# Substitutions at the interface of an antibody Fv and a DUF4248 protein

The target was a bacterial DUF4248 domain-containing protein: MEIEPRSYGKSELAMLYFPKSDPSAALKRLNRWIDNISELKLCLEECHTKKAAKYWSRKQVILITYYLGEP

The starting Fv, with heavy (HC) and light (LC) chains each numbered sequentially: VH: QITLKESGPTLVKPTQTLTLTCSFSGFSINELTGGYGWIRQPPGKALEWLALILLEGLEFHTTSLKTRLTISKDTSKNQVVLTMTNMDPVDTATYYCARNDKDGKRNRFAFGIWGQGTTVTVSS VL: ELVLTQPPSVSAAPGQKVTISCSGSSSNRGFAGVSWYQQLPGTAPKLLIYDNNKRPSGIPDRFSGSKSGTSATLGITGLQTGDEADYYCGTFYVRTFQGVFGGGTELTVL

Here is the predicted structure of the unmutated complex.
Amino acid sequence: MEIEPRSYGKSELAMLYFPKSDPSAALKRLNRWIDNISELKLCLEECHTKKAAKYWSRKQVILITYYLGEP
Amino acid sequence: QITLKESGPTLVKPTQTLTLTCSFSGFSINELTGGYGWIRQPPGKALEWLALILLEGLEFHTTSLKTRLTISKDTSKNQVVLTMTNMDPVDTATYYCARNDKDGKRNRFAFGIWGQGTTVTVSS
Amino acid sequence: ELVLTQPPSVSAAPGQKVTISCSGSSSNRGFAGVSWYQQLPGTAPKLLIYDNNKRPSGIPDRFSGSKSGTSATLGITGLQTGDEADYYCGTFYVRTFQGVFGGGTELTVL
């Protein structure tokens, strides 16, 4: 199943990757996966959104799925 | 078997626009998990990275040629297209298309699959 | 400016070991993993190493890669005459979202 190339809430996207977890647990797990790929983490930072933002932009979603694959 | 093949004109006059097509077989390019790039090599010189596309709306270009390059996907034809405007004799090169490594490694920007290349001469 | 520097040429005898260096001109932060490519005469480049030290399927283990700081190294052991080729390092600089190749190294097996 492909993720739509659009902006997602951070928990919204995490729930696609980890549908059996609650939203908070899914988000922590997705963030851990991202943090384990330093190149991806830097790419997401260069998209110039605040770390505390509640959403991933379209560009960030495409980069996440490019590195992690589709759920 | 995954294969890539470049096609387009072999001779272009200065100031003309070059359009090169990379055709893919053995898989679909409409997935988010693939990066598709263009690289050129002037005769006897080094490889030069030109452009990469992940999806329409997320394209990257070498800065020195950014205003001259367009890269796009045509998913209905399973093709990636490079357009380069205002060609000059210094743009004479072999042009390669490439895709990231097929070993299941995602998004390392390394090119694991290359076409054979197509030689473009820019001459009056 | 983002530049990857390689020696123009290296040489060694059959059966010996050679290393090829690839040095960045700027900070290590922002570089993706280093890749290495072999280009035999008249052919397209072939990926030997990605992500600094990993080999794709079908690449023999006599090819190895490492990275320390801003410098990366390709190692080739058990040199064969068929290894005569040009070798390129490459990477992606995420801060400007651009790829770059080194200038290439011509390997001669004497």

All structures and effects on binding were predicted computationally rather than measured.

## CDR-L3 and the CDR-H3 arginines

Round 1 applied LC R95Y to the starting design, the initial reference, where LC Arg95 formed a salt bridge with target Glu46. Predicted binding was essentially unchanged, and the substitution was not kept. The tyrosine rested against Glu46, suggesting that packing could stand in for the charge pair. Elsewhere, HC Leu55 lost contact with target Pro5 and Ile62.

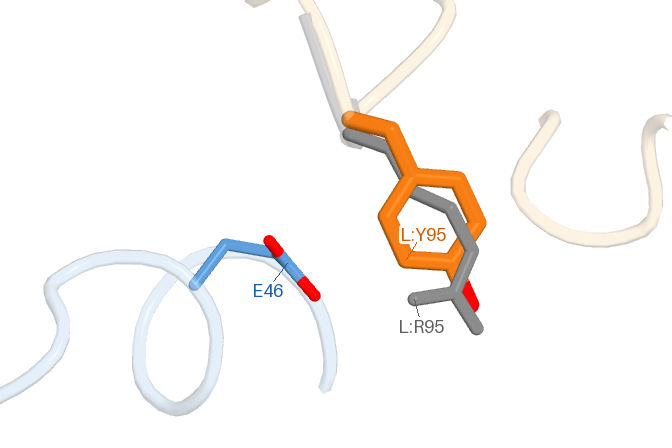
LC R95Y beside target Glu46, with the old side chain gray, the new one orange and the target blue. These views use one predicted model apiece and draw its polar contacts as dashes; the text goes by what most predictions agree on, which may be fewer bonds.

In round 2, LC V94N replaced a valine that lay against target Leu42 and Cys43. The variant scored below the reference. It could not be placed reliably, but a polar amide probably suited this nonpolar patch poorly.

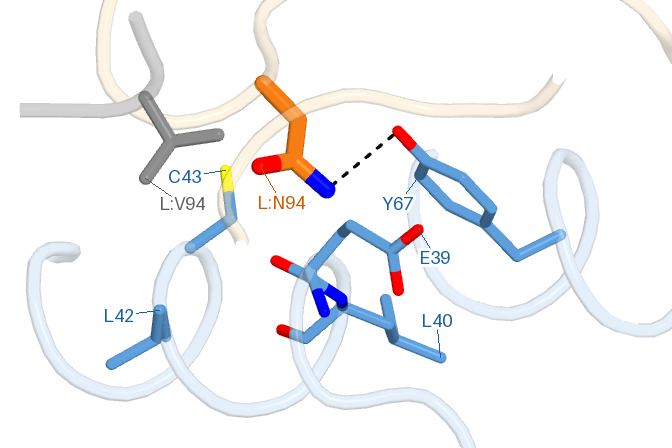
LC V94N with target Glu39, Leu42, Cys43 and Tyr67.

HC Arg106, which only grazed target Tyr67, was changed in round 3 by R106W. The variant performed about as well as the reference in silico and was set aside. Its pose was uncertain, although the arginine's marginal contact may have left little to lose.

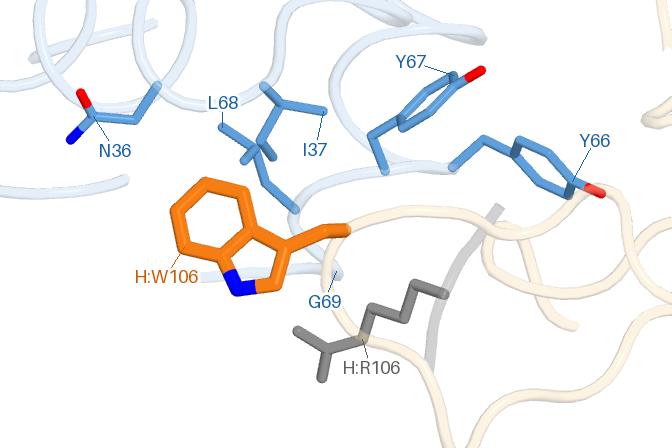
HC R106W overlaid on the reference pose, near target Asn36, Ile37 and Tyr67.

Round 4 tested LC F97Y, adding a hydroxyl to a ring that contacted target Cys43, Glu46 and Lys59. The modelled interaction got weaker. No dependable structure emerged; one possibility is that the site could not accommodate the extra polar group.

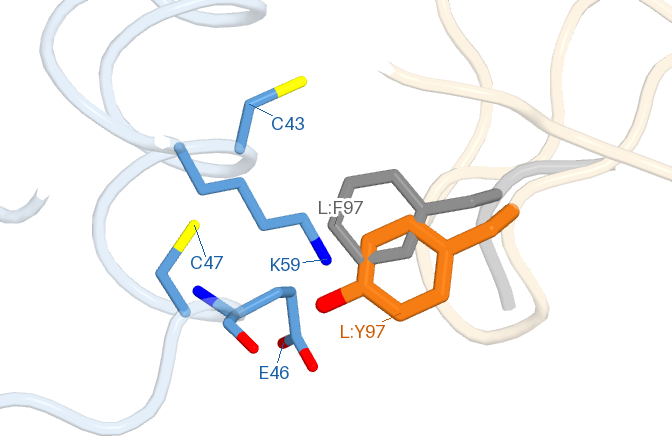
LC F97Y overlaid on the reference pose, with target Cys43, Glu46, Cys47 and Lys59.

In round 5, HC R108H altered an arginine in light contact with target Ile37 and Glu39. The result was a predicted loss. The histidine's placement was unresolved, and such slight original contacts did not explain the outcome, though attraction to the acidic Glu39 may have mattered.

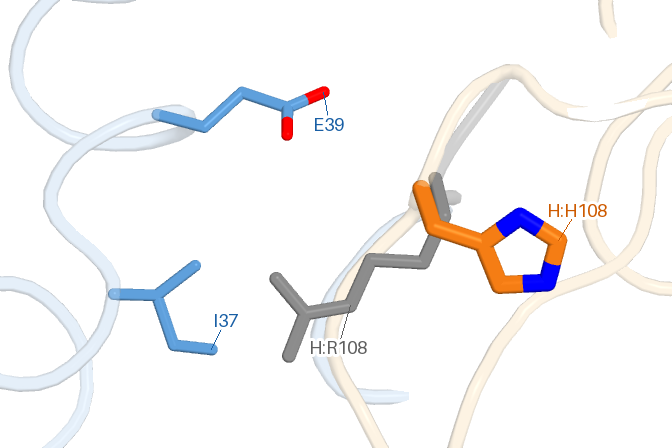
HC R108H overlaid on the reference pose, beside target Ile37 and Glu39.

## HC Asn107 and LC Phe97

Round 6 introduced HC N107I at a CDR-H3 asparagine that leaned on target Tyr66 and hydrogen-bonded to its backbone. The substitution was predicted to weaken binding. New contacts could not be assigned, but isoleucine's side chain cannot form hydrogen bonds, a plausible cause.

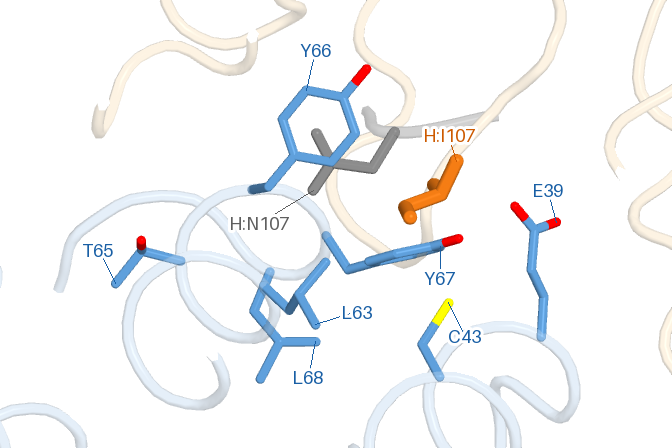
HC N107I overlaid on the reference pose, among target Glu39, Tyr66 and Tyr67.

Round 7 replaced the same partner of target Tyr66 through HC N107R. This variant underperformed in silico and had no trustworthy pose. Arginine can donate hydrogen bonds, so its greater length or its charge may have been the obstacle.

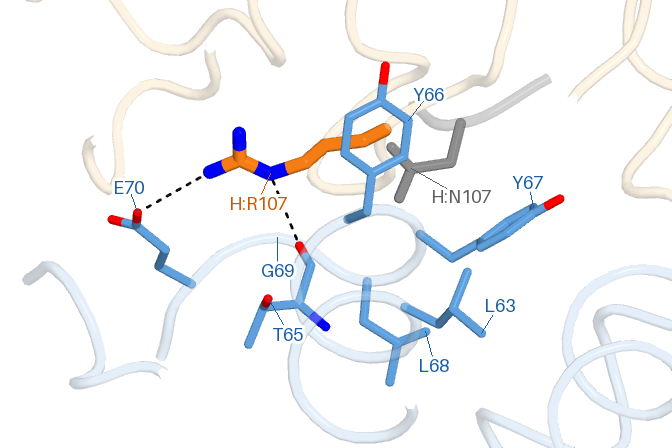
HC N107R with target Tyr66, Tyr67 and Glu70.

In round 8, LC F97D exchanged the ring lying on target Cys43, Glu46 and Lys59 for a short acidic side chain. A predicted loss followed. The geometry was uncertain, but aspartate likely gave up packing surface and may have been repelled by Glu46.

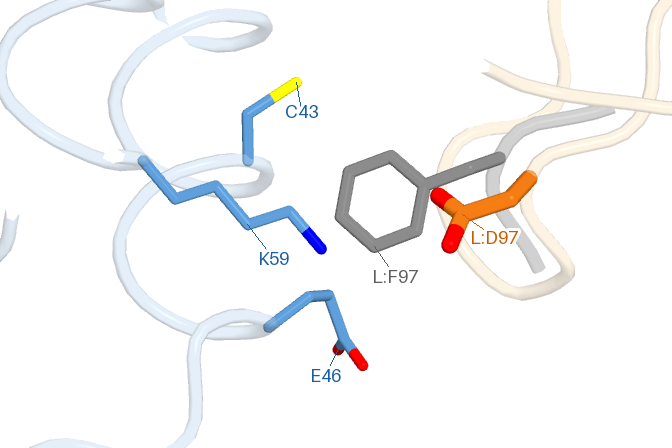
LC F97D overlaid on the reference pose, with target Cys43, Glu46 and Lys59.

HC N107V, in round 9, put a compact nonpolar group in place of the amide bonded to the target Tyr66 backbone. It scored below the reference, with no reliable placement. Because valine is close to asparagine in size, lost polarity or branching near the backbone seemed a likelier cause than bulk.

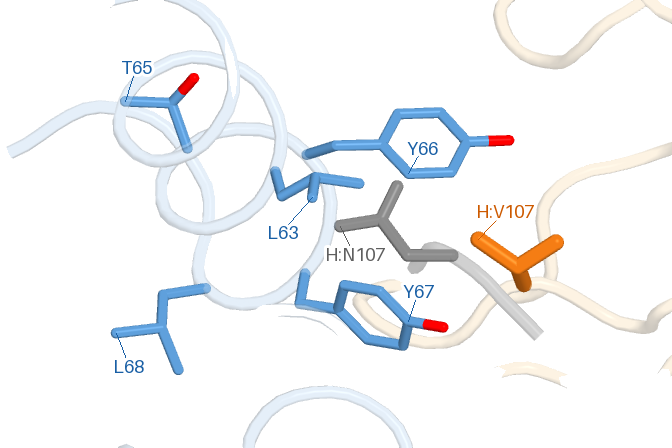
HC N107V near target Thr65, Tyr66 and Tyr67.

Round 10 brought a flexible, unbranched side chain to that contact with target Tyr66, through HC N107M. The modelled interaction again got weaker, and its geometry stayed unresolved. Together, the four replacements suggested that this position depended on a short polar side chain.

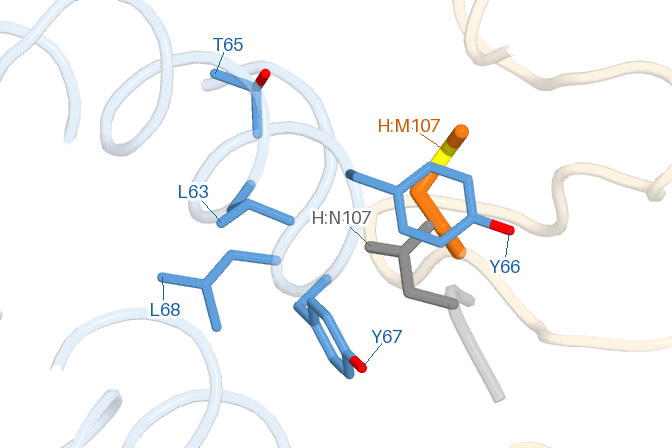
HC N107M near target Leu63, Tyr66 and Tyr67.

## CDR-L1 and CDR-L3

In round 11, LC G30I added a side chain where glycine had only brushed target Leu42. The variant underperformed the reference in silico. Its contacts could not be established; isoleucine may have crowded the interface or disfavored a loop shape open to glycine.

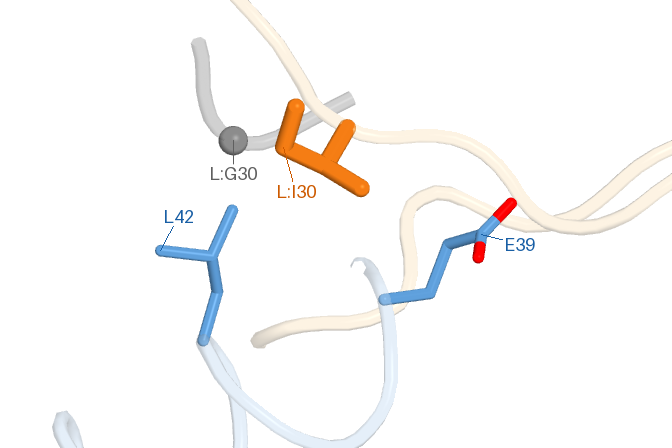
LC G30I beside target Glu39 and Leu42.

Round 12 examined LC F97L, making the contact with target Cys43, Glu46 and Lys59 aliphatic. Binding was predicted to weaken, and no credible pose was obtained. With tyrosine, aspartate and leucine all disfavored, the site appeared to prefer a broad, flat and wholly nonpolar ring.

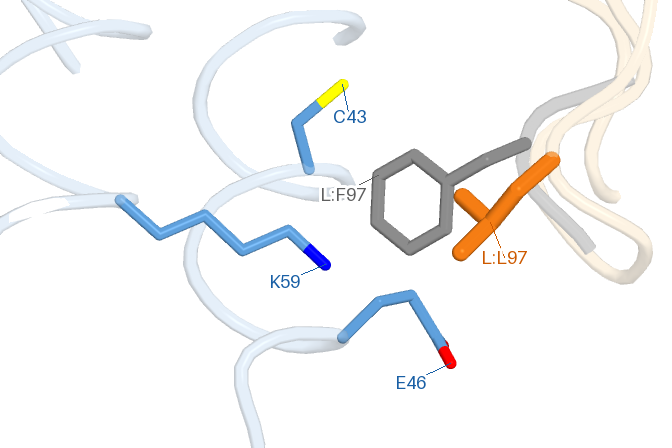
LC F97L overlaid on the reference pose, with target Cys43, Glu46 and Lys59.

## CDR-H2

In round 13, HC L58R replaced a leucine nestled against target Lys59 and Ile62. It scored below the reference, which was still the starting design. The arginine could not be positioned with confidence, but a positive charge beside Lys59 and poorer packing against Ile62 were plausible penalties.

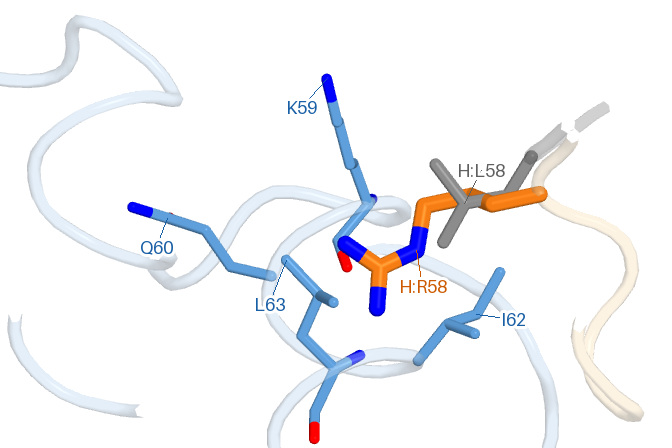
HC L58R overlaid on the reference pose, near target Lys59, Gln60 and Ile62.

Round 14 tested HC L55W at a leucine that touched target Pro5 and Ile62. This brought a large predicted gain, and the variant became the reference. Tryptophan kept both contacts and extended to target Ile3 and Glu4, while HC Arg108 gained a hydrogen bond to the target Tyr66 backbone. The broad indole probably helped by covering more of the target's N-terminal loop.

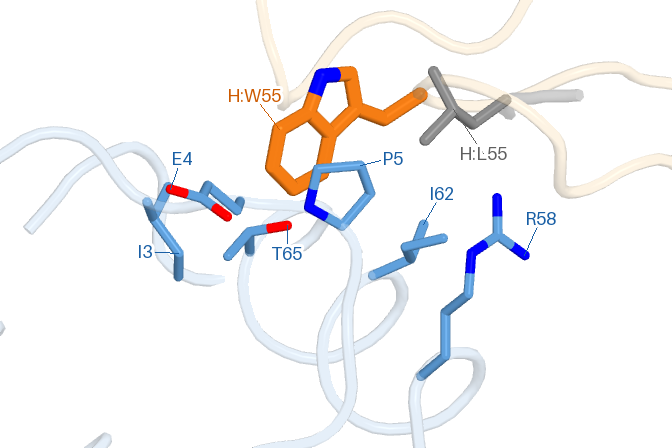
HC L55W with target Ile3, Glu4, Pro5 and Ile62.

Round 15 added HC E56G to this reference, in which the glutamate lay against target Pro5 and its backbone hydrogen-bonded to target Arg58. The modelled interaction got stronger, and the substitution was kept. Glycine preserved the backbone bond, and HC Trp55 now packed against target Thr65 and hydrogen-bonded to both Thr65 and the target Ile62 backbone. A smaller, more flexible neighbor may have let the tryptophan settle more closely.

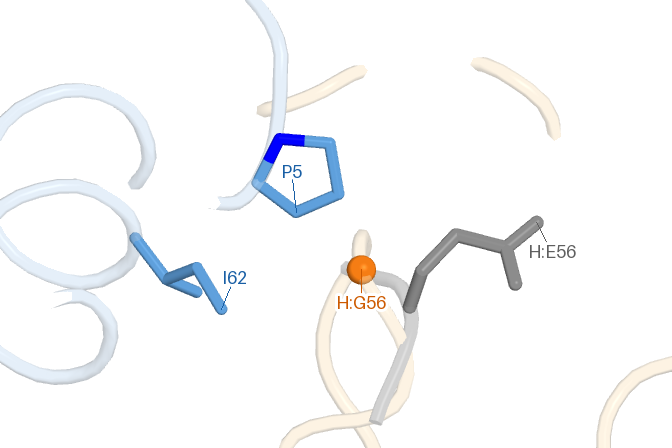
HC E56G beside target Pro5 and Ile62.

## The whole interface

The best design carried HC L55W+E56G and far outperformed the starting design in silico, with a confidently predicted interface.

Its sequence was: VH: QITLKESGPTLVKPTQTLTLTCSFSGFSINELTGGYGWIRQPPGKALEWLALILWGGLEFHTTSLKTRLTISKDTSKNQVVLTMTNMDPVDTATYYCARNDKDGKRNRFAFGIWGQGTTVTVSS VL: ELVLTQPPSVSAAPGQKVTISCSGSSSNRGFAGVSWYQQLPGTAPKLLIYDNNKRPSGIPDRFSGSKSGTSATLGITGLQTGDEADYYCGTFYVRTFQGVFGGGTELTVL

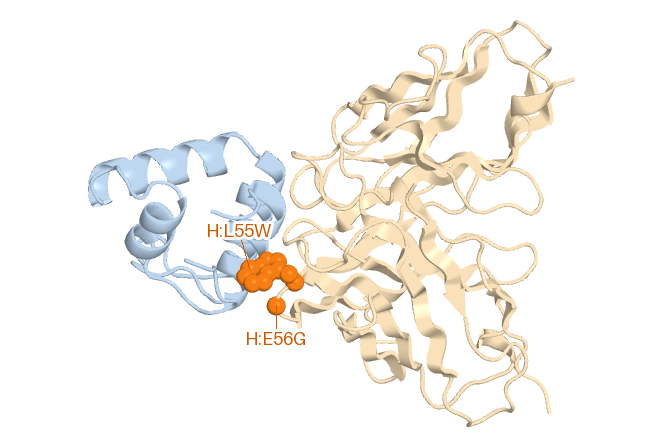
The final complex, with the target pale blue, the binder pale orange and the HC L55W+E56G positions as orange spheres.

In CDR-H2, the predictions favored a large aromatic at HC 55, spanning target Ile3 to Pro5, Ile62 and Thr65. Beside that tryptophan, glycine was preferred to glutamate at HC 56, where the backbone supplied the bond to target Arg58. HC Leu58 and the untested HC Leu54 added nonpolar packing around target Ile62.

In CDR-H3, they favored keeping a short amide at HC 107 and arginine at HC 108, although the modelled partners shifted. In the final design, HC Asn107 hydrogen-bonded to target Glu39, and HC Arg108 to the backbones of target Tyr66 and Tyr67. HC Phe109, never varied, lay against target Glu39 and Tyr66.

On the LC, they favored nonpolar Val94 and the plain aromatic ring of Phe97 against the target helix bearing Leu42, Cys43 and Glu46. LC 95 and HC 106 each tolerated the one aromatic tried, without benefit. The predictions argued against bulk at LC 30, a polar amide at LC 94, polar or smaller side chains at LC 97, nonpolar or long ones at HC 107, and positive charge at HC 58 beside target Lys59.